Q: The target is the bacterial addiction module toxin RelE: MAKALTVDPAVLRRLRESPKPEKIECLLALCELIEGFGRPHIHSGLGIRKLGNRLFECRAGLALRFVFLDRPDDLFVSFLGNHDEIKALLRSRKYR

The starting binder is this nanobody, numbered sequentially along its chain: QVQLVETGGGLVQAGGSLRLSCAASGNTSNLLIMGWFRQAPGKQRELVAAILADGIQFYADSVKGRFTISRDNTKGSVYLQMNSLKPEDTAVYYCAALERQNGHQLTVYWGRGTQVTVSS

Structure prediction before any mutation:
């Protein structure tokens, strides 16, 4: 039974507004994430890294990354951003 | 709710051509992107080509100029025309689709794959 993927509306808006090459890379990363999370030998191309308790990131092309939570009922993609934006996000109270 | 079936694989000599088809059935109205991935034995699955619902195309660098993706929106089918095939194109080719369901949930569908073998 596949785990569901839920995406924050802000992430979907960011994707809609992204330049087309970035949008395609992001959407394809989501495809691979849904299939590959929890299977280490499959997701090495995504660069999945644990950031904290059930908090992870994966690559979405060369410059962007998704931040996601491994929740009981789904994977929740909460943020899309570059390295510096993710560093700032991780320092915020929201993800401490 | 969506089923993907690939056809068109086979054995071909280097320099030859194949056309892969991916038939999508079920409710295809909310597919954001469809595409082709490939996986050779012992290697990671890699993107080959993709097409957005609005027709915009993307190709991996290794296949640009040789492969063409197209979509028949009325049938929900996606095609991959592969020309100037090389032995390194040998792989199982998978069709994939990403669906946005009601709300903000996403679901990916994968086909079973079709073998492409390019002999030297």
């Amino acid at each position: 039974m596949a785990k569901a993927l839920t995406v924050d509306p802000a992430v979907l808006r960011r994707l809609r507004e992204s330049p087309k090459p970035e949008k395609i890379e992001c959407l394809l990363a989501l495809c691979e994430l849904i299939e590959g999370f929890g299977r280490p030998h499959i997701h090495s191309g995504l660069g999945i890294r644990k950031l904290g308790n059930r908090l992870f990131e994966c690559r979405a092309g060369l410059a962007l990354r998704f931040v996601f939570l491994d929740r009981p009922d789904d994977l929740f993609v909460s943020f899309l951003g570059n390295h510096d934006e993710i560093k700032a996000l991780l320092r915020s109270r929201k993800y401490r | 709710q969506v089923q993907l079936v690939e056809t068109g694989g086979g054995l071909v000599q280097a320099g030859g051509s194949l056309r892969l088809s991916c038939a999508a059935s079920g409710n295809t109205s909310n597919l954001l992107i469809m595409g082709w991935f490939r996986q050779a034995p012992g290697k990671q699955r890699e993107l080959v080509a993709a097409i957005l619902a609005d027709g915009i195309q993307f190709y991996a660098d290794s296949v640009k100029g040789r492969f063409t993706i197209s979509r028949d929106n009325t049938k929900g089918s996606v095609y991959l025309q592969m020309n100037s095939l090389k032995p390194e194109d040998t792989a199982v080719y998978y069709c994939a689709a990403l669906e946005r369901q009601n709300g903000h949930q996403l679901t990916v569908y994968w086909g079973r794959g079709t073998q492409v073998t390019v002999s030297s």

A: Every structure and outcome here is a prediction, and none rests on a binding measurement.

Q: What does L32F do in the binder's CDR1?

A: The starting design has no reliable placement on the target, so the partners of its Leu32 are unknown. The change is predicted to be harmful. Placement is still uncertain with phenylalanine, leaving no contacts to explain why, and the starting design remains the incumbent, the best so far.

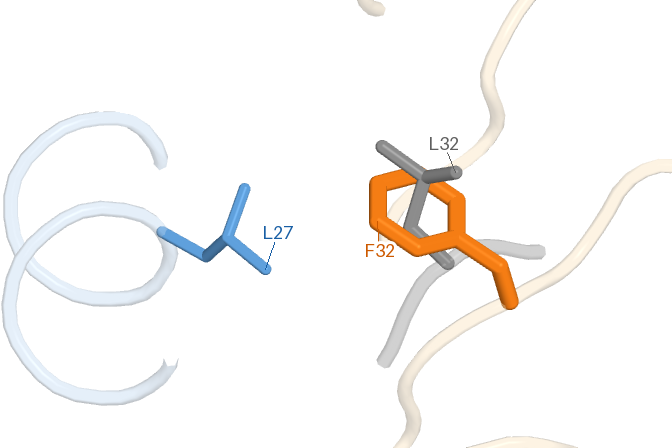
L32F is shown with the old side chain in gray, the new one in orange and target Leu27 in blue. Only one of the repeated predictions is pictured each time, with dashes for its possible hydrogen bonds; the discussion ignores those that don't recur across predictions.

Q: And the same substitution in CDR2, L52F?

A: The binder's Leu52 has no assignable contacts either. This design underperforms in silico and is dropped. It too lacks a trustworthy pose, so the cause is unclear.

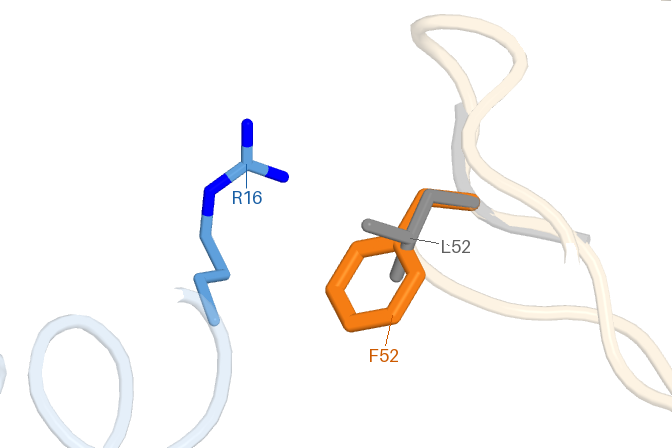
L52F appears with target Arg16, the old binder superimposed on the new pose.

Q: What about R100H, in CDR3?

A: What the binder's Arg100 touches is likewise unknown. The prediction stays about level. Trading a long, positive side chain for a shorter, mostly neutral ring leaves the placement unresolved, and arginine is kept.

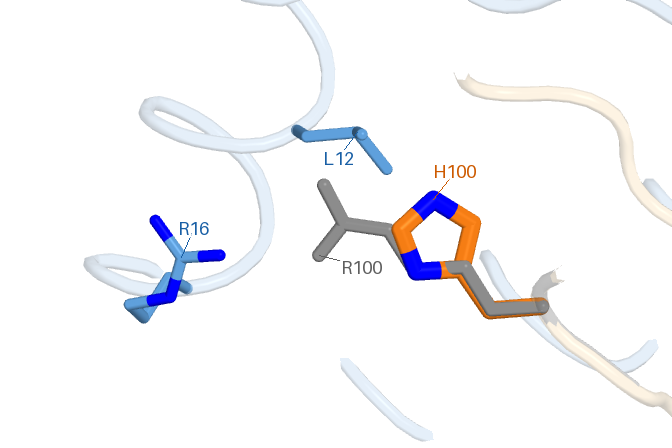
R100H is drawn with target Leu12 and Arg16.

Q: How does F58V fare?

A: It replaces the binder's Phe58, a bulky CDR2 residue with no defined partners. The modelled interaction gets stronger, and this design becomes the incumbent. There is now a credible pose, with Val58 against Ile24 on a target helix. A compact hydrophobic group may fit where the ring hinders a close approach.

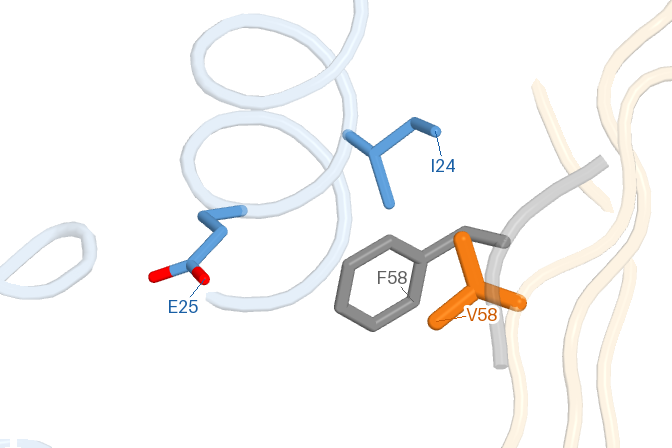
F58V is shown with target Ile24 and Glu25.

Q: With F58V in place, what does L32F do?

A: The binder's Leu32 now rests against target Leu27. Phenylalanine comes out far behind in the prediction, so leucine stays. The variant can no longer be placed reliably, which suggests that a rigid ring is hard to accommodate here.

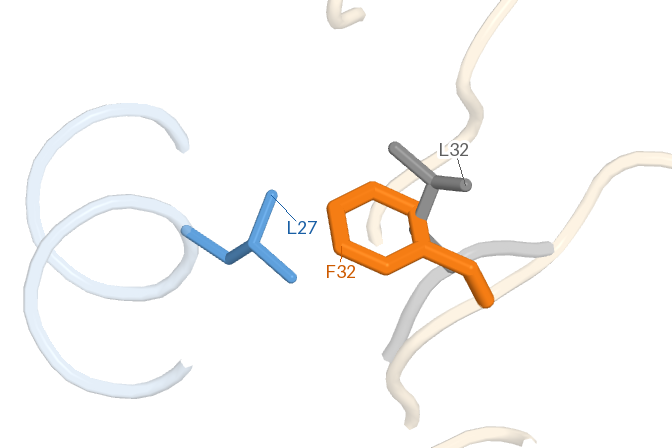
L32F appears with target Leu27, the variant superimposed on the earlier design's pose.

Q: What happens when I56E puts a charge into CDR2?

A: The binder's Ile56 lies against target Lys20. Glutamate outperforms it in silico and is carried forward. Glu56 keeps that packing and adds a salt bridge to the same lysine. Lysine has a hydrocarbon stem and a positive tip, and glutamate probably gains by engaging both.

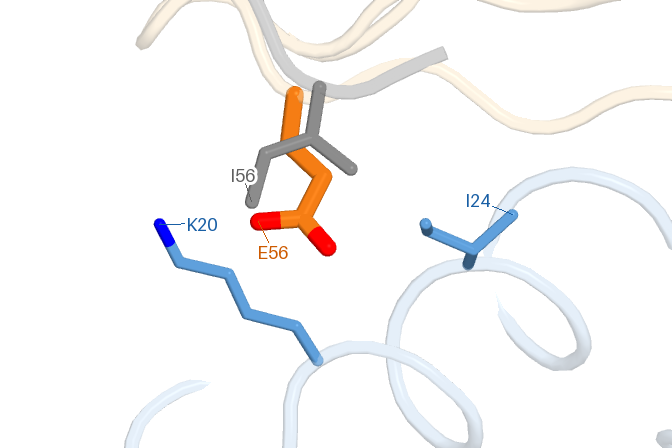
I56E is drawn with target Lys20 and Ile24.

Q: L32I swaps one isomer for another. What follows?

A: In the incumbent, binder Leu32 only grazes target Leu27. The modelled interaction gets weaker, and the change is discarded. Ile32 actually sits more fully against Leu27, so the contacts do not explain the result. Perhaps the loop accommodates leucine's shape better than either a ring or a branch next to the backbone.

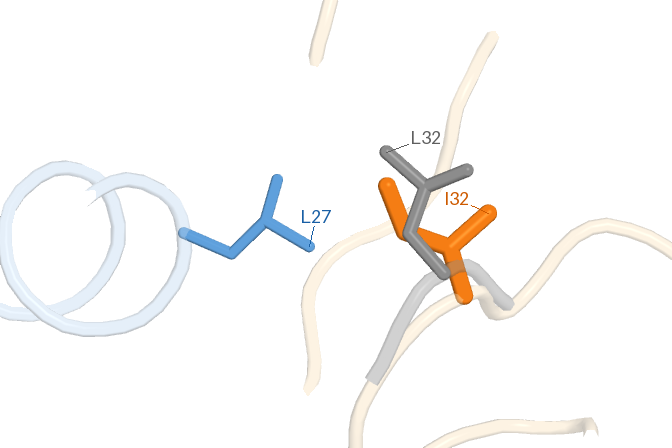
L32I is shown with target Leu27.

Q: How does L52F do alongside I56E+F58V?

A: Here the binder's Leu52 contacts target Ile24. The change is predicted to be helpful and joins the incumbent. The pose shifts, and Phe52 meets target Leu15, Arg16 and Lys23, whose hydrocarbon portions plausibly suit a broad ring.

Elsewhere, binder Phe37 gains target Cys31 and loses Glu32, binder Leu47 moves from target Leu28 to Ile24 and Leu27, and binder Ile33 leaves target Leu28. The gain may owe something to this whole rearrangement. Since L52F underperforms in the starting design, its value seems to depend on the changes around it.

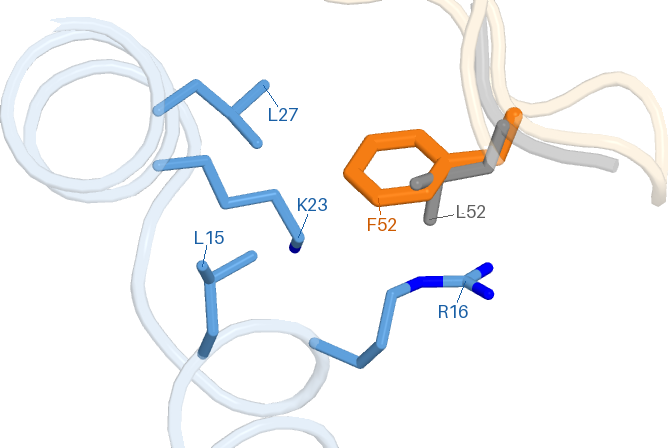
L52F appears with target Leu15, Arg16, Lys23 and Leu27, the old binder superimposed on the new pose.

Q: What does shortening the acid with E56D do?

A: In the shifted pose, binder Glu56 forms salt bridges with target Arg16 and Lys23 and also lies along Lys23. Aspartate comes out behind in the prediction, so glutamate stays. Asp56 pairs with target Lys20 and Lys23 but loses the Arg16 bridge and the packing, while binder Ile33 loses target Leu27. Reach appears to matter as well as charge.

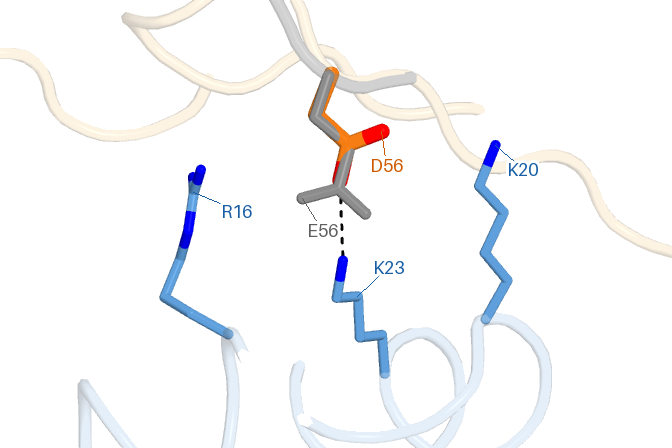
E56D is drawn with target Arg16, Lys20 and Lys23.

Q: And I33F, in CDR1?

A: The binder's Ile33 sits against target Leu27. This design outperforms the incumbent in silico and takes its place. Phe33 spans target Leu27 and Cys31, probably covering more of the helix's hydrophobic face. Other contacts form too: binder Leu32 reaches target Leu12, binder Phe52 reaches target Leu27, and the binder's framework Arg45 makes a salt bridge with target Glu32.

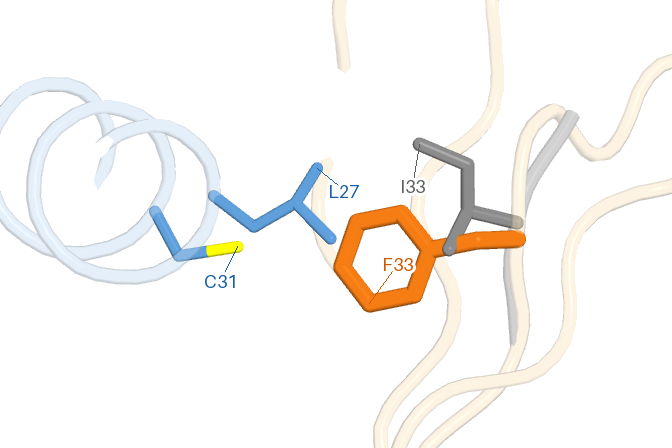
I33F is shown with target Leu27 and Cys31.

Q: What about a ring in CDR2 through D54F?

A: The binder's Asp54 holds a salt bridge with target Arg16. With phenylalanine the modelled interaction gets much weaker, and aspartate is retained. The bridge disappears and the pose moves, putting Phe54 against target Lys20, Lys23 and Ile24.

Binder Phe33 and Phe52 pick up target Leu28 and Ile24, respectively, but binder Leu32 loses target Leu12 and binder Phe37 loses target Leu28 and Cys31. The new packing apparently cannot make up for the missing charge pair and the disturbed fit.

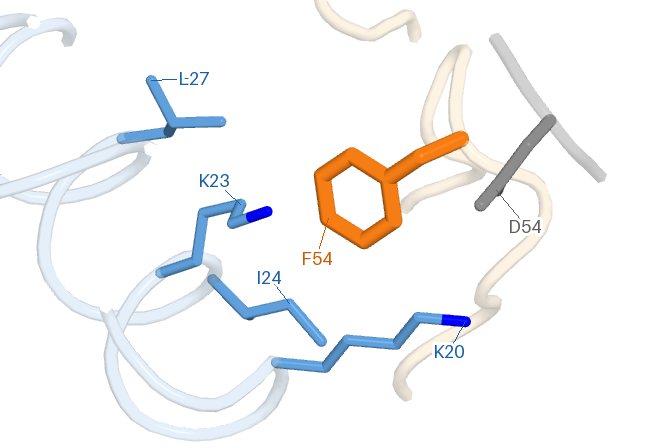
D54F appears with target Lys20, Lys23, Ile24 and Leu27, the old binder superimposed on the new pose.

Q: How does V108S turn out?

A: Val108, in the binder's CDR3, nestles against target Cys31, Ile34 and Glu35. Serine is predicted to be harmful and is not adopted. Of those partners it keeps only Ile34, so a small polar side chain likely covers this patch too poorly.

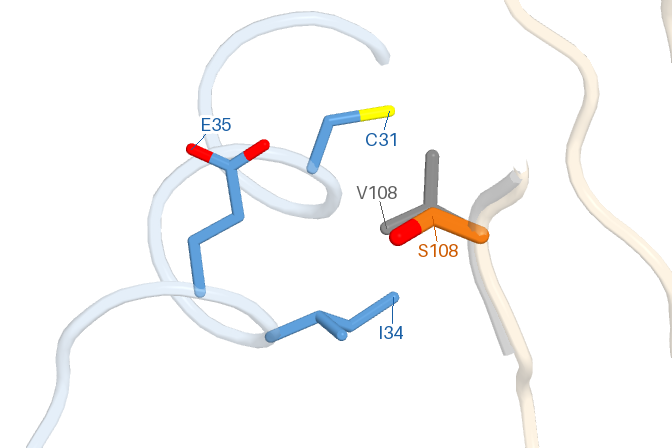
V108S is drawn with target Cys31, Ile34 and Glu35.

Q: What is the effect of Q57T, in CDR2?

A: The binder's Gln57 hydrogen-bonds to target Lys20 through its backbone. The change is predicted to be harmless but brings no clear gain, so the incumbent stands. Thr57 keeps the bond, though binder Val108 loses contact with target Glu35. A main-chain bond presumably depends little on which of these side chains is present.

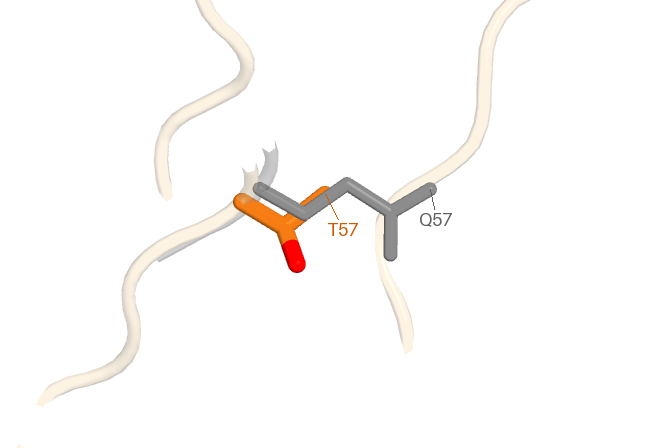
Q57T is shown with no target residue near enough to draw.

Q: And F52T?

A: The binder's Phe52 now touches target Leu15, Arg16, Lys23 and Leu27. Threonine underperforms by a wide margin in silico, and the ring stays. Thr52 merely brushes target Ile24 and Leu27. Binder Leu32 loses target Leu12, binder Phe37 loses target Cys31, and the bridge from binder Arg45 to target Glu32 breaks.

New contacts from binder Leu47, Asp54 and Leu98 to target Leu28, Lys23 and Cys31, respectively, do not compensate. In this pose, the ring seems both to fill a space and to keep the rest of the binder aligned.

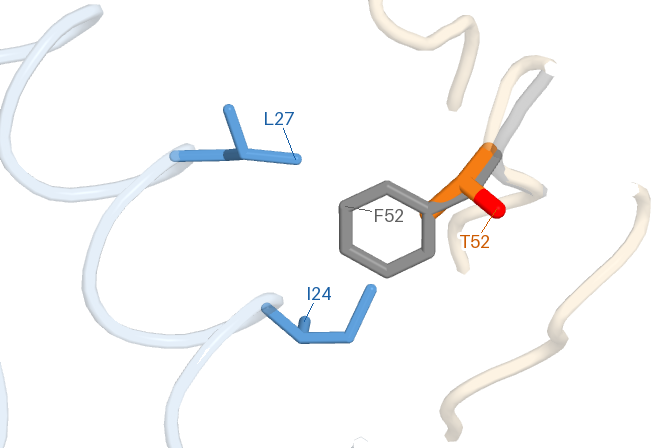
F52T appears with target Ile24 and Leu27, the old binder superimposed on the new pose.

Q: What does E56W do?

A: The binder's Glu56 has salt bridges to target Arg16 and Lys23 and rests against target Lys20 and Lys23. Tryptophan is predicted to be very harmful and is rejected. Trp56 still contacts both lysines but forms no salt bridge. Binder Leu32, Arg45 and Leu47 also part from target Leu12, Glu32 and Leu27, respectively. Bulk seems a poor substitute for negative charge beside this basic cluster.

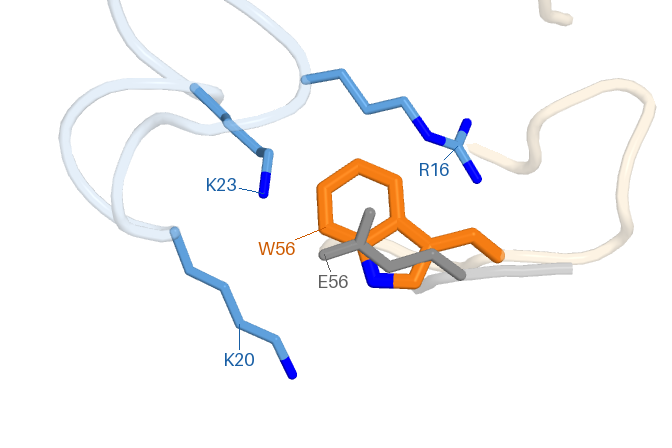
E56W is drawn with target Arg16, Lys20 and Lys23.

Q: How does E56D fare now that I33F is present?

A: Binder Glu56 starts with those same bridges to target Arg16 and Lys23 and its packing against both lysines. The design comes out far behind in the prediction, so glutamate remains. Asp56 again pairs with target Lys20 and Lys23, without the Arg16 bridge or the packing. That points to length once more, although the contacts do not clearly explain the larger penalty.

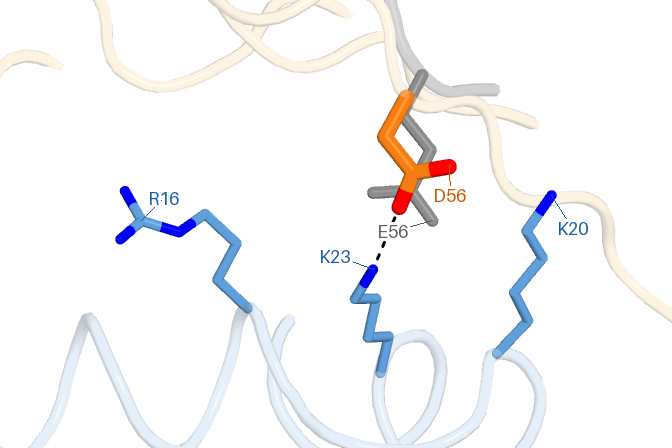
E56D is shown with target Arg16, Lys20 and Lys23.

Q: Which design is best overall?

A: The one carrying I33F+L52F+I56E+F58V, which has a confidently modelled interface and comes out far ahead of the start in the prediction: QVQLVETGGGLVQAGGSLRLSCAASGNTSNLLFMGWFRQAPGKQRELVAAIFADGEQVYADSVKGRFTISRDNTKGSVYLQMNSLKPEDTAVYYCAALERQNGHQLTVYWGRGTQVTVSS

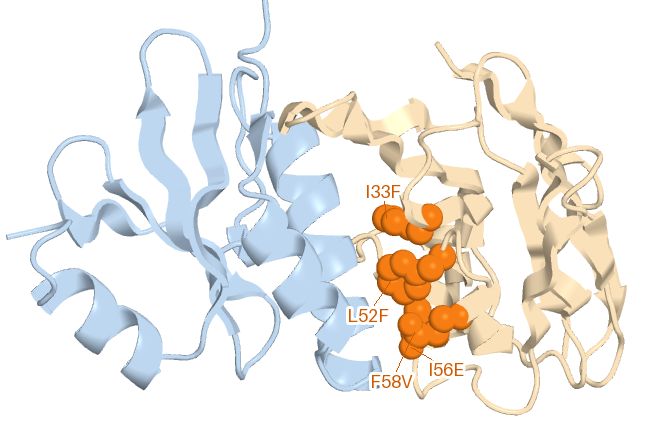
The whole final complex is shown with the target in pale blue, the binder in pale orange and the side chains that differ from the start as orange spheres.

Q: What does this target want from a binder?

A: The predictions favor acidic side chains facing the target's basic cluster of Arg16, Lys20 and Lys23. On the binder, that means aspartate at 54 and glutamate at 56, where both charge and length seem to count. Beside them, in this pose, position 52 does best with a phenylalanine ring.

Along the target's helical stretch from Ile24 to Ile34, they favor hydrophobic side chains sized to each site: phenylalanine at binder position 33 and compact valines at 58 and 108. Binder position 32, which ends up against target Leu12, does best as leucine, while 57 bonds through its backbone and accepts glutamine or threonine.

Other modelled contacts come from positions that are never varied, so their importance is less certain. The binder's framework Phe37 and Leu47 add packing, and its Arg45 and Trp110 make polar contacts with target Glu32 and Glu35. In CDR3, binder His104 and Leu106 form backbone hydrogen bonds with the target strand at Val7 and Leu5.

On the binder, the predictions argue against replacing the acids at 54 and 56 with aromatics, shortening Glu56, putting small polar residues at 52 or 108, and using phenylalanine or isoleucine at 32.